User: The target is a protein-tyrosine-phosphatase from Burkholderiales: MLKKVLFMGVREASRVEPSQTTVVISILDQFEEHNRPPRLREFKDHLILNFVDTFEQPGEPHWPDRMSEAEHRAACTWDEDRAPELFDAQRIVEFVNRHHRATEAATLVVHCHGGVSRSAAVAQWVGETLGVPIPQLGDGVHALEGANPRVLRLLNTAAAGWAD

The starting minibinder is: SNERLYRMADEVLAVAAERAAPSGDEDLLRDFQRQLAEILRRADRNPHPTEDEEREQRREVRRAFVRFLAEHRRRNA

All structures and binding changes here are computed from predicted interfaces, not measured.

The first trial makes the binder replacements V15→F and L69→S. Is this predicted to strengthen or weaken binding?

Advisor: It is predicted to weaken it greatly, so the starting design remains the incumbent, the best so far. Binder V15 rests against target A70 and E71, and binder L69 against target P64 and E71. The variant has no reliable pose, so crowding by phenylalanine and lost packing with serine are only possibilities.

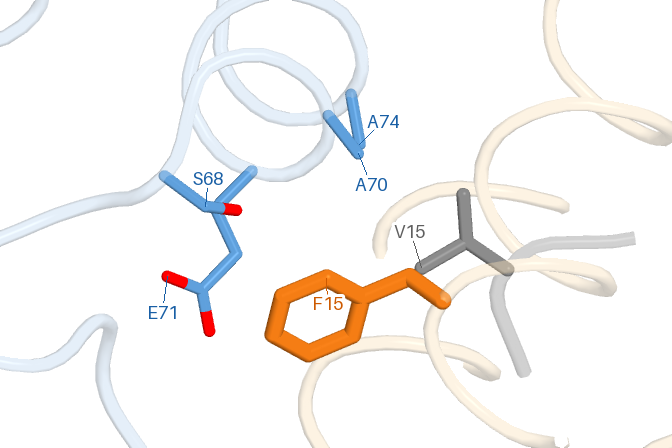
Binder V15→F near target S68, A70, E71 and A74, with the old side chain gray, the new one orange and target residues blue. Throughout, dashed lines are the polar contacts of just the one model drawn; a bond that most other predictions lack is treated as absent in the text.

User: Give me a call on E11→T with R58→Q: keep, cut, or indifferent?

Advisor: Cut; predicted binding worsens. Binder E11 touches target A74, while binder R58 lies against target W78, hydrogen-bonds to its backbone and pairs with target E80. The variant's placement is uncertain, but neutral glutamine cannot make that salt bridge, which may contribute.

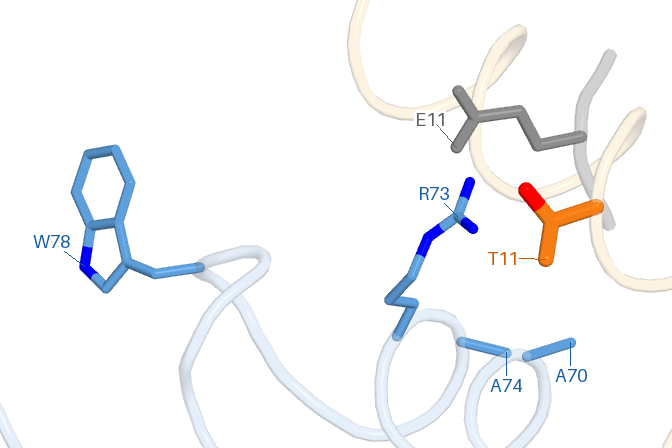
Binder E11→T near target A70, R73, A74 and W78.

User: Judge V12→A with R62→K: does binding drop?

Advisor: Yes, it is predicted to drop. Binder V12 touches target A74, and binder R62 meets target W63 and A75 while forming salt bridges with target D79 and D81. The new contacts are unresolved. Alanine offers less surface, and lysine keeps the charge without arginine's broad, flat tip, so either could matter.

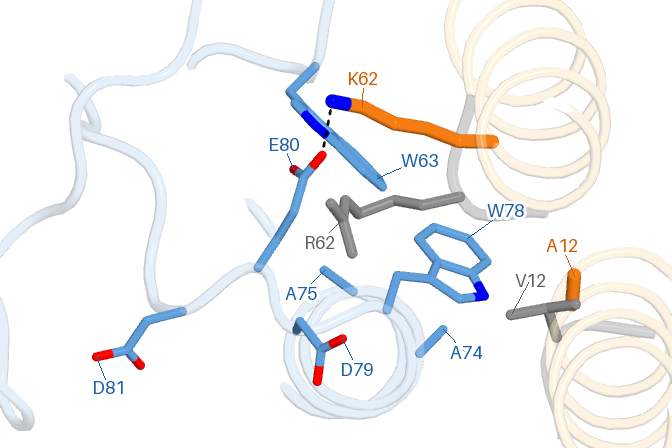
Binder R62→K and V12→A near target W63, A74, A75, D79 and D81.

User: I'm deciding whether to order R4→Q with V66→F. Does it bind better or worse than the incumbent?

Advisor: Far better in the prediction, and it becomes the incumbent. Binder Q4 touches target W78, as arginine does. Binder V66 reaches only target W63 and P64, whereas F66 also reaches target H62, M67 and A75. The ring plausibly fills a largely nonpolar hollow, though the trial does not separate the replacements. The gain comes despite binder V15 and R19 losing their packing against target E71, and binder R59 its salt bridge to target D81.

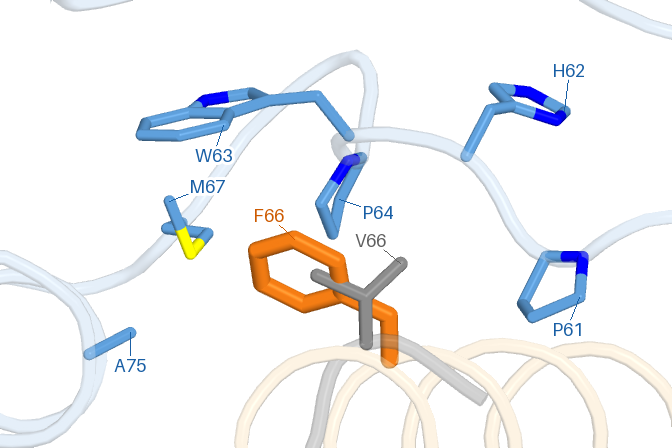
Binder V66→F near target H62, W63, P64, M67 and A75.

User: Is E11→F with F66→M predicted to strengthen or weaken binding?

Advisor: It is predicted to weaken it greatly. Binder E11 sits against target A74, and binder F66 in the hollow around target W63. No dependable pose emerges. Flexible methionine may be a poor substitute for a flat ring, or the new phenylalanine may be too bulky.

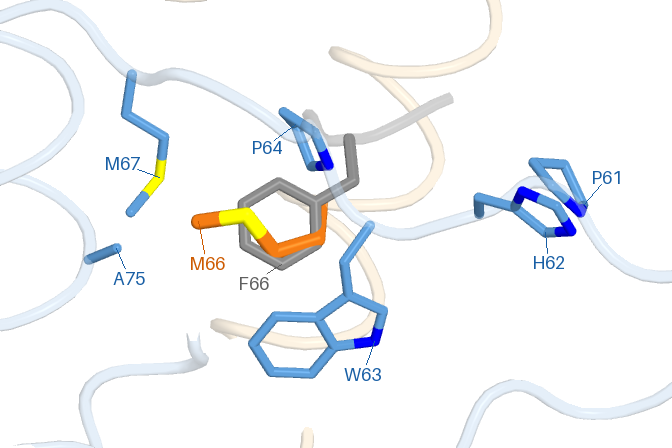
Binder F66→M near target H62, W63, P64, M67 and A75.

User: Keep, cut, or indifferent on R67→N with R73→Y?

Advisor: Cut; modelled binding is far worse. Binder R67 touches target P61, and binder R73 hydrogen-bonds to the backbone of target R66 and pairs with target E71. The variant cannot be placed reliably, but tyrosine lacks the charge for that pairing, a possible cost.

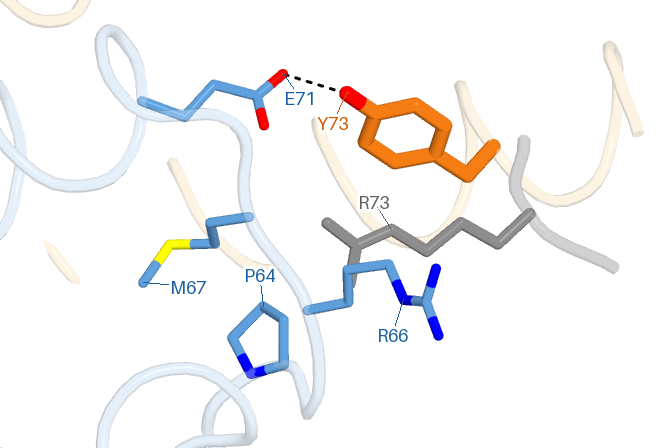
Binder R73→Y near target P64, R66, M67 and E71.

User: Judge R62→N with F65→Y: does binding drop?

Advisor: Yes, predicted binding drops steeply. In the incumbent, binder R62 hydrogen-bonds to the backbone of target A75 and pairs with target E80, while binder F65 covers target E71 and A75. Without a trustworthy new pose, I can only suggest that asparagine lacks the reach and charge, or that tyrosine's hydroxyl fits poorly.

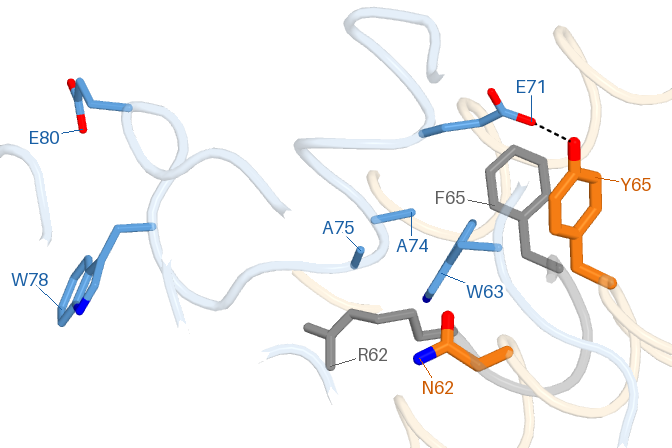
Binder R62→N and F65→Y near target W63, E71, A75 and E80.

User: If I order E11→A with H72→Y, should I expect better or worse binding than the incumbent's?

Advisor: Better; predicted binding improves, and both replacements join the incumbent. Binder A11 touches target A74 just as E11 does, and neither histidine nor tyrosine at binder position 72 holds a steady target contact. The contacts do not explain the gain, though alanine may help stabilize the first helix.

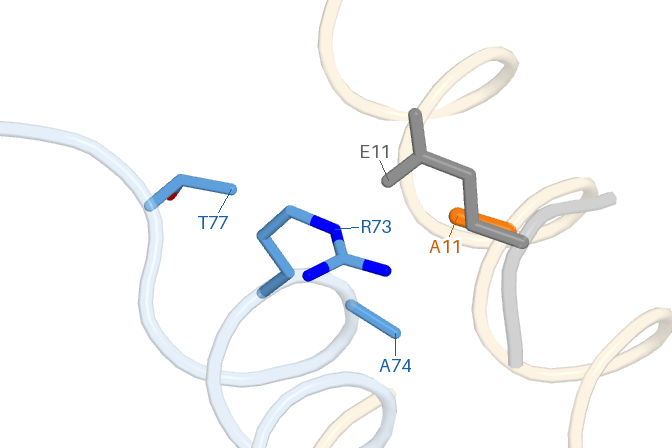
Binder E11→A near target R73, A74 and T77.

User: Is R62→E with F66→I predicted to strengthen or weaken binding?

Advisor: Predicted binding is much weaker. Binder R62 now leans on target W63, and binder F66 on target W63, P64, M67 and A75. The variant's pose is unresolved. Glutamate may be repelled by the target's acidic D79 to D81 stretch, and branched isoleucine may fill the hollow less well.

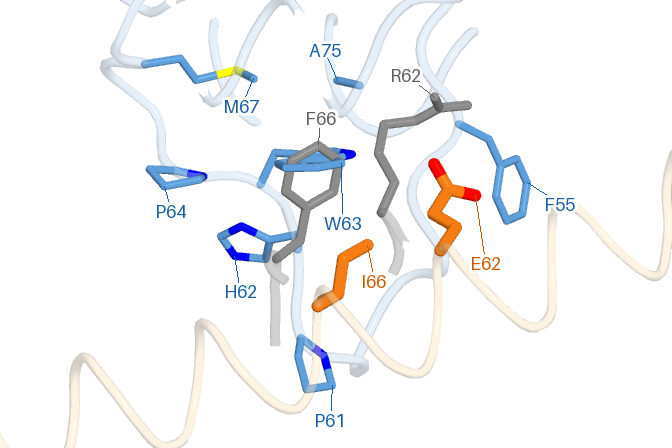
Binder F66→I and R62→E near target W63, P64, M67 and A75.

User: Give me a call on V12→I with R73→K: keep, cut, or indifferent?

Advisor: Cut; computed binding worsens. Binder I12 still touches target A74. Binder K73 keeps the hydrogen bond to the backbone of target R66 but loses the salt bridge to target E71, suggesting that arginine's forked tip serves both partners better. Binder Q4 also parts from target W78, and binder F66 from target A75, which either replacement could cause.

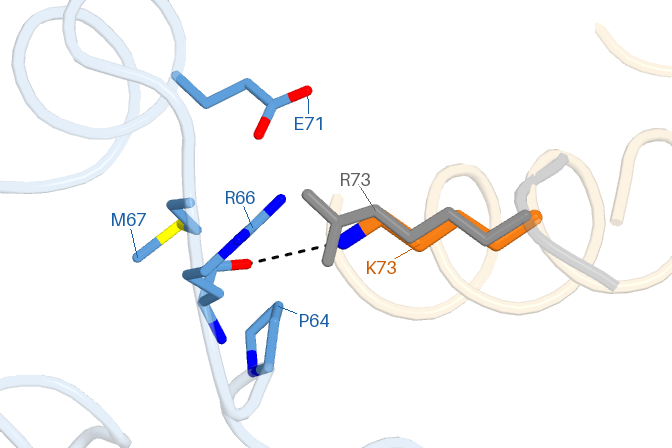
Binder R73→K near target P64, R66, M67 and E71.

User: Judge R62→S with F65→E: does binding drop?

Advisor: Yes, sharply in the prediction. Binder R62 contacts target W63, and binder F65 contacts target E71 and A75. No clear pose emerges for the variant. Serine is probably too short to reach the tryptophan, and glutamate would put a negative charge beside target E71.

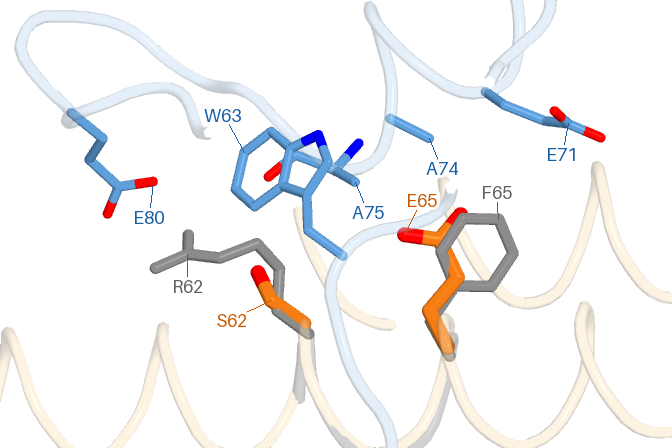
Binder R62→S and F65→E, laid onto the earlier design's pose, near target W63, E71, A75 and E80.

User: I'm considering ordering A11→V with F66→R. Is it better or worse than the incumbent?

Advisor: Predicted binding is far worse, and the binder sits differently. Binder V11 meets target A70 and E71 instead of A74. Binder R66 hydrogen-bonds to the backbone of target A75, with none of the ring's packing. A charged side chain may be unwelcome in the hollow, although valine could also drive the shift.

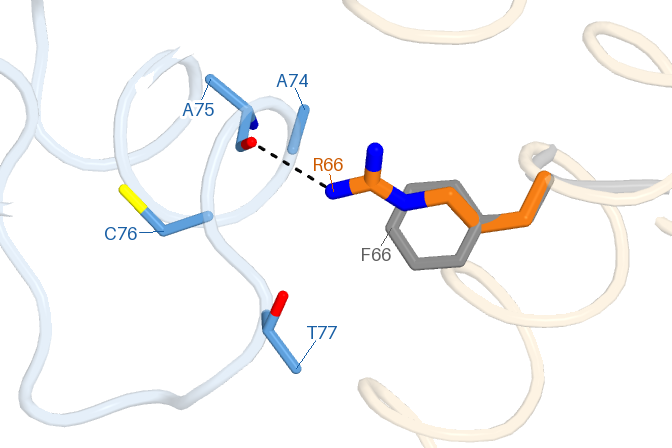
Binder F66→R, with the old binder laid onto the new pose, near target A74, A75, C76 and T77.

User: Is F66→I with L69→D predicted to strengthen or weaken binding?

Advisor: It is expected to weaken it greatly. Binder F66 occupies the hollow by target W63, and binder L69 lies along target E71. The new contacts are uncertain, but the ring is gone, and aspartate could repel that glutamate.

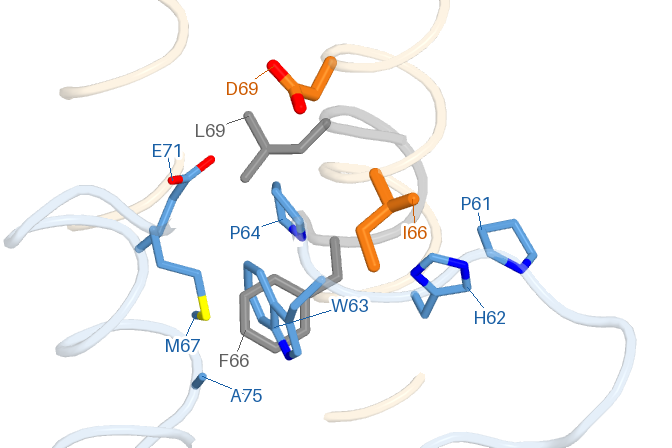
Binder F66→I and L69→D near target W63, P64, M67, E71 and A75.

User: Keep, cut, or indifferent on R67→L with L69→Q?

Advisor: Cut; expected binding is far worse. Binder R67 touches target P61, and binder L69 touches target E71. The variant has no settled pose to explain the loss. Glutamine, like serine and aspartate, may lack leucine's nonpolar surface, but each comes with another replacement.

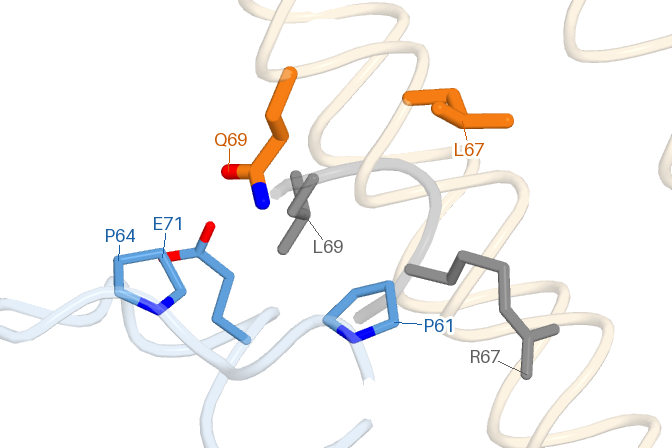
Binder L69→Q and R67→L near target P61, P64 and E71.

User: Judge Q4→L with V15→N: does binding drop?

Advisor: Yes, modelled binding falls a long way. Binder L4 loses glutamine's steady contact with target W78, and binder N15 only grazes target A70 and E71, where valine packs. Binder V12 gains target A75, but binder F66 loses it, and binder R19 loses its hydrogen bond to target S68. This suggests the first helix sits less snugly.

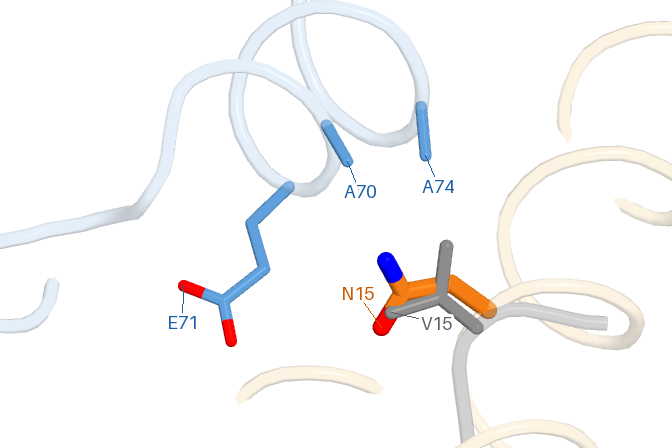
Binder V15→N near target A70, E71 and A74.

User: Before I order R63→Q with F66→Y, does it bind better or worse than the incumbent?

Advisor: Far worse, by prediction. Binder R63 only brushes target E60 and P61, whereas Q63 rests on target W63. Binder Y66 retains target W63, P64 and M67 but trades A75 for A83. Binder L69 gains target P64, while binder V15 loses target A70 and binder R62 loses target W63. The hydroxyl may displace the ring, but these mixed changes do not clearly explain so large a loss.

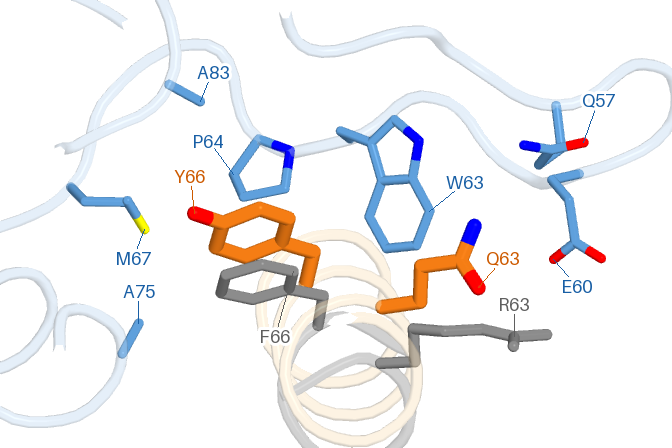
Binder F66→Y and R63→Q near target E60, W63, P64, M67, A75 and A83.

User: Is R19→E with L69→S predicted to strengthen or weaken binding?

Advisor: It is predicted to weaken it greatly. Binder R19 hydrogen-bonds to target S68 and forms a salt bridge with target E71, which both it and binder L69 lie against. The variant's placement is uncertain, but glutamate could turn that attraction into repulsion, and serine probably gives up leucine's packing.

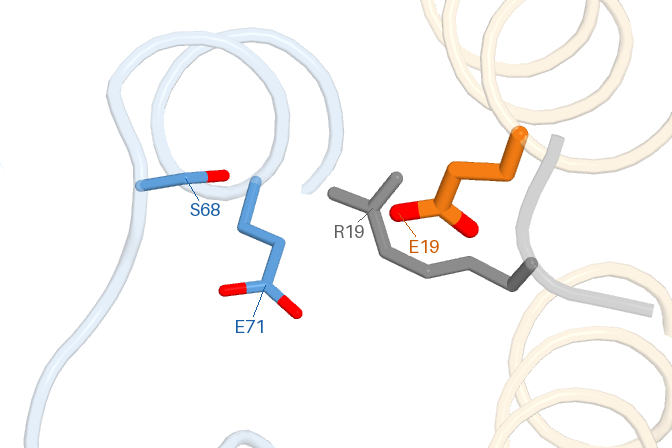
Binder R19→E near target S68 and E71.

User: Give me a call on F66→I with R67→F: keep, cut, or indifferent?

Advisor: Cut; predicted binding is far worse. Binder I66 keeps target W63, P64 and M67 and adds H62, but misses A75. Binder F67 touches target P61 as arginine does, and binder V15 loses target A70. Isoleucine may be too short to span the hollow, though removing arginine's charge could also count.

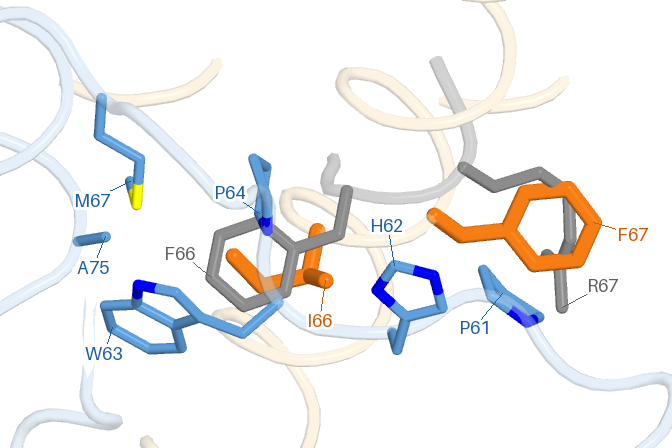
Binder F66→I and R67→F near target P61, H62, W63, P64, M67 and A75.

User: Which design comes out best overall?

Advisor: The incumbent carrying R4→Q, E11→A, V66→F and H72→Y. It is predicted to bind far better than the start, with a confidently modelled interface.

Its sequence is: SNEQLYRMADAVLAVAAERAAPSGDEDLLRDFQRQLAEILRRADRNPHPTEDEEREQRREVRRAFFRFLAEYRRRNA

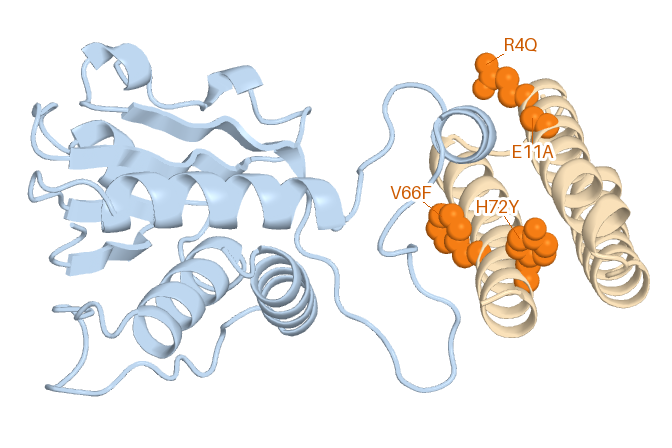
The whole final complex, with the target pale blue, the binder pale orange and side chains that differ from the start as orange spheres.

User: What does this target want from a binder?

Advisor: The predictions favor phenylalanine at binder position 66, on the third helix, spanning target W63, P64, M67 and A75. Variants with valine, methionine, isoleucine, arginine or tyrosine there all fare far worse. Replacements always come in pairs, however, so each single-position preference is an inference.

Around target E71, the predictions favor nonpolar binder V15, F65 and L69, together with binder R19 and R73, which pair with its charge and hydrogen-bond to target S68 and the target R66 backbone, respectively. On the first helix, small binder A11 and V12 suit target A74, binder M8 meets target A75, and binder Q4 meets target W78. Binder R62 and R67 rest on target W63 and P61, and every variant replacing either loses ground.

The predictions argue against acidic residues at binder positions 19, 62, 65 and 69, polar substitutes for binder V15 or L69, and giving up the ring of binder F66.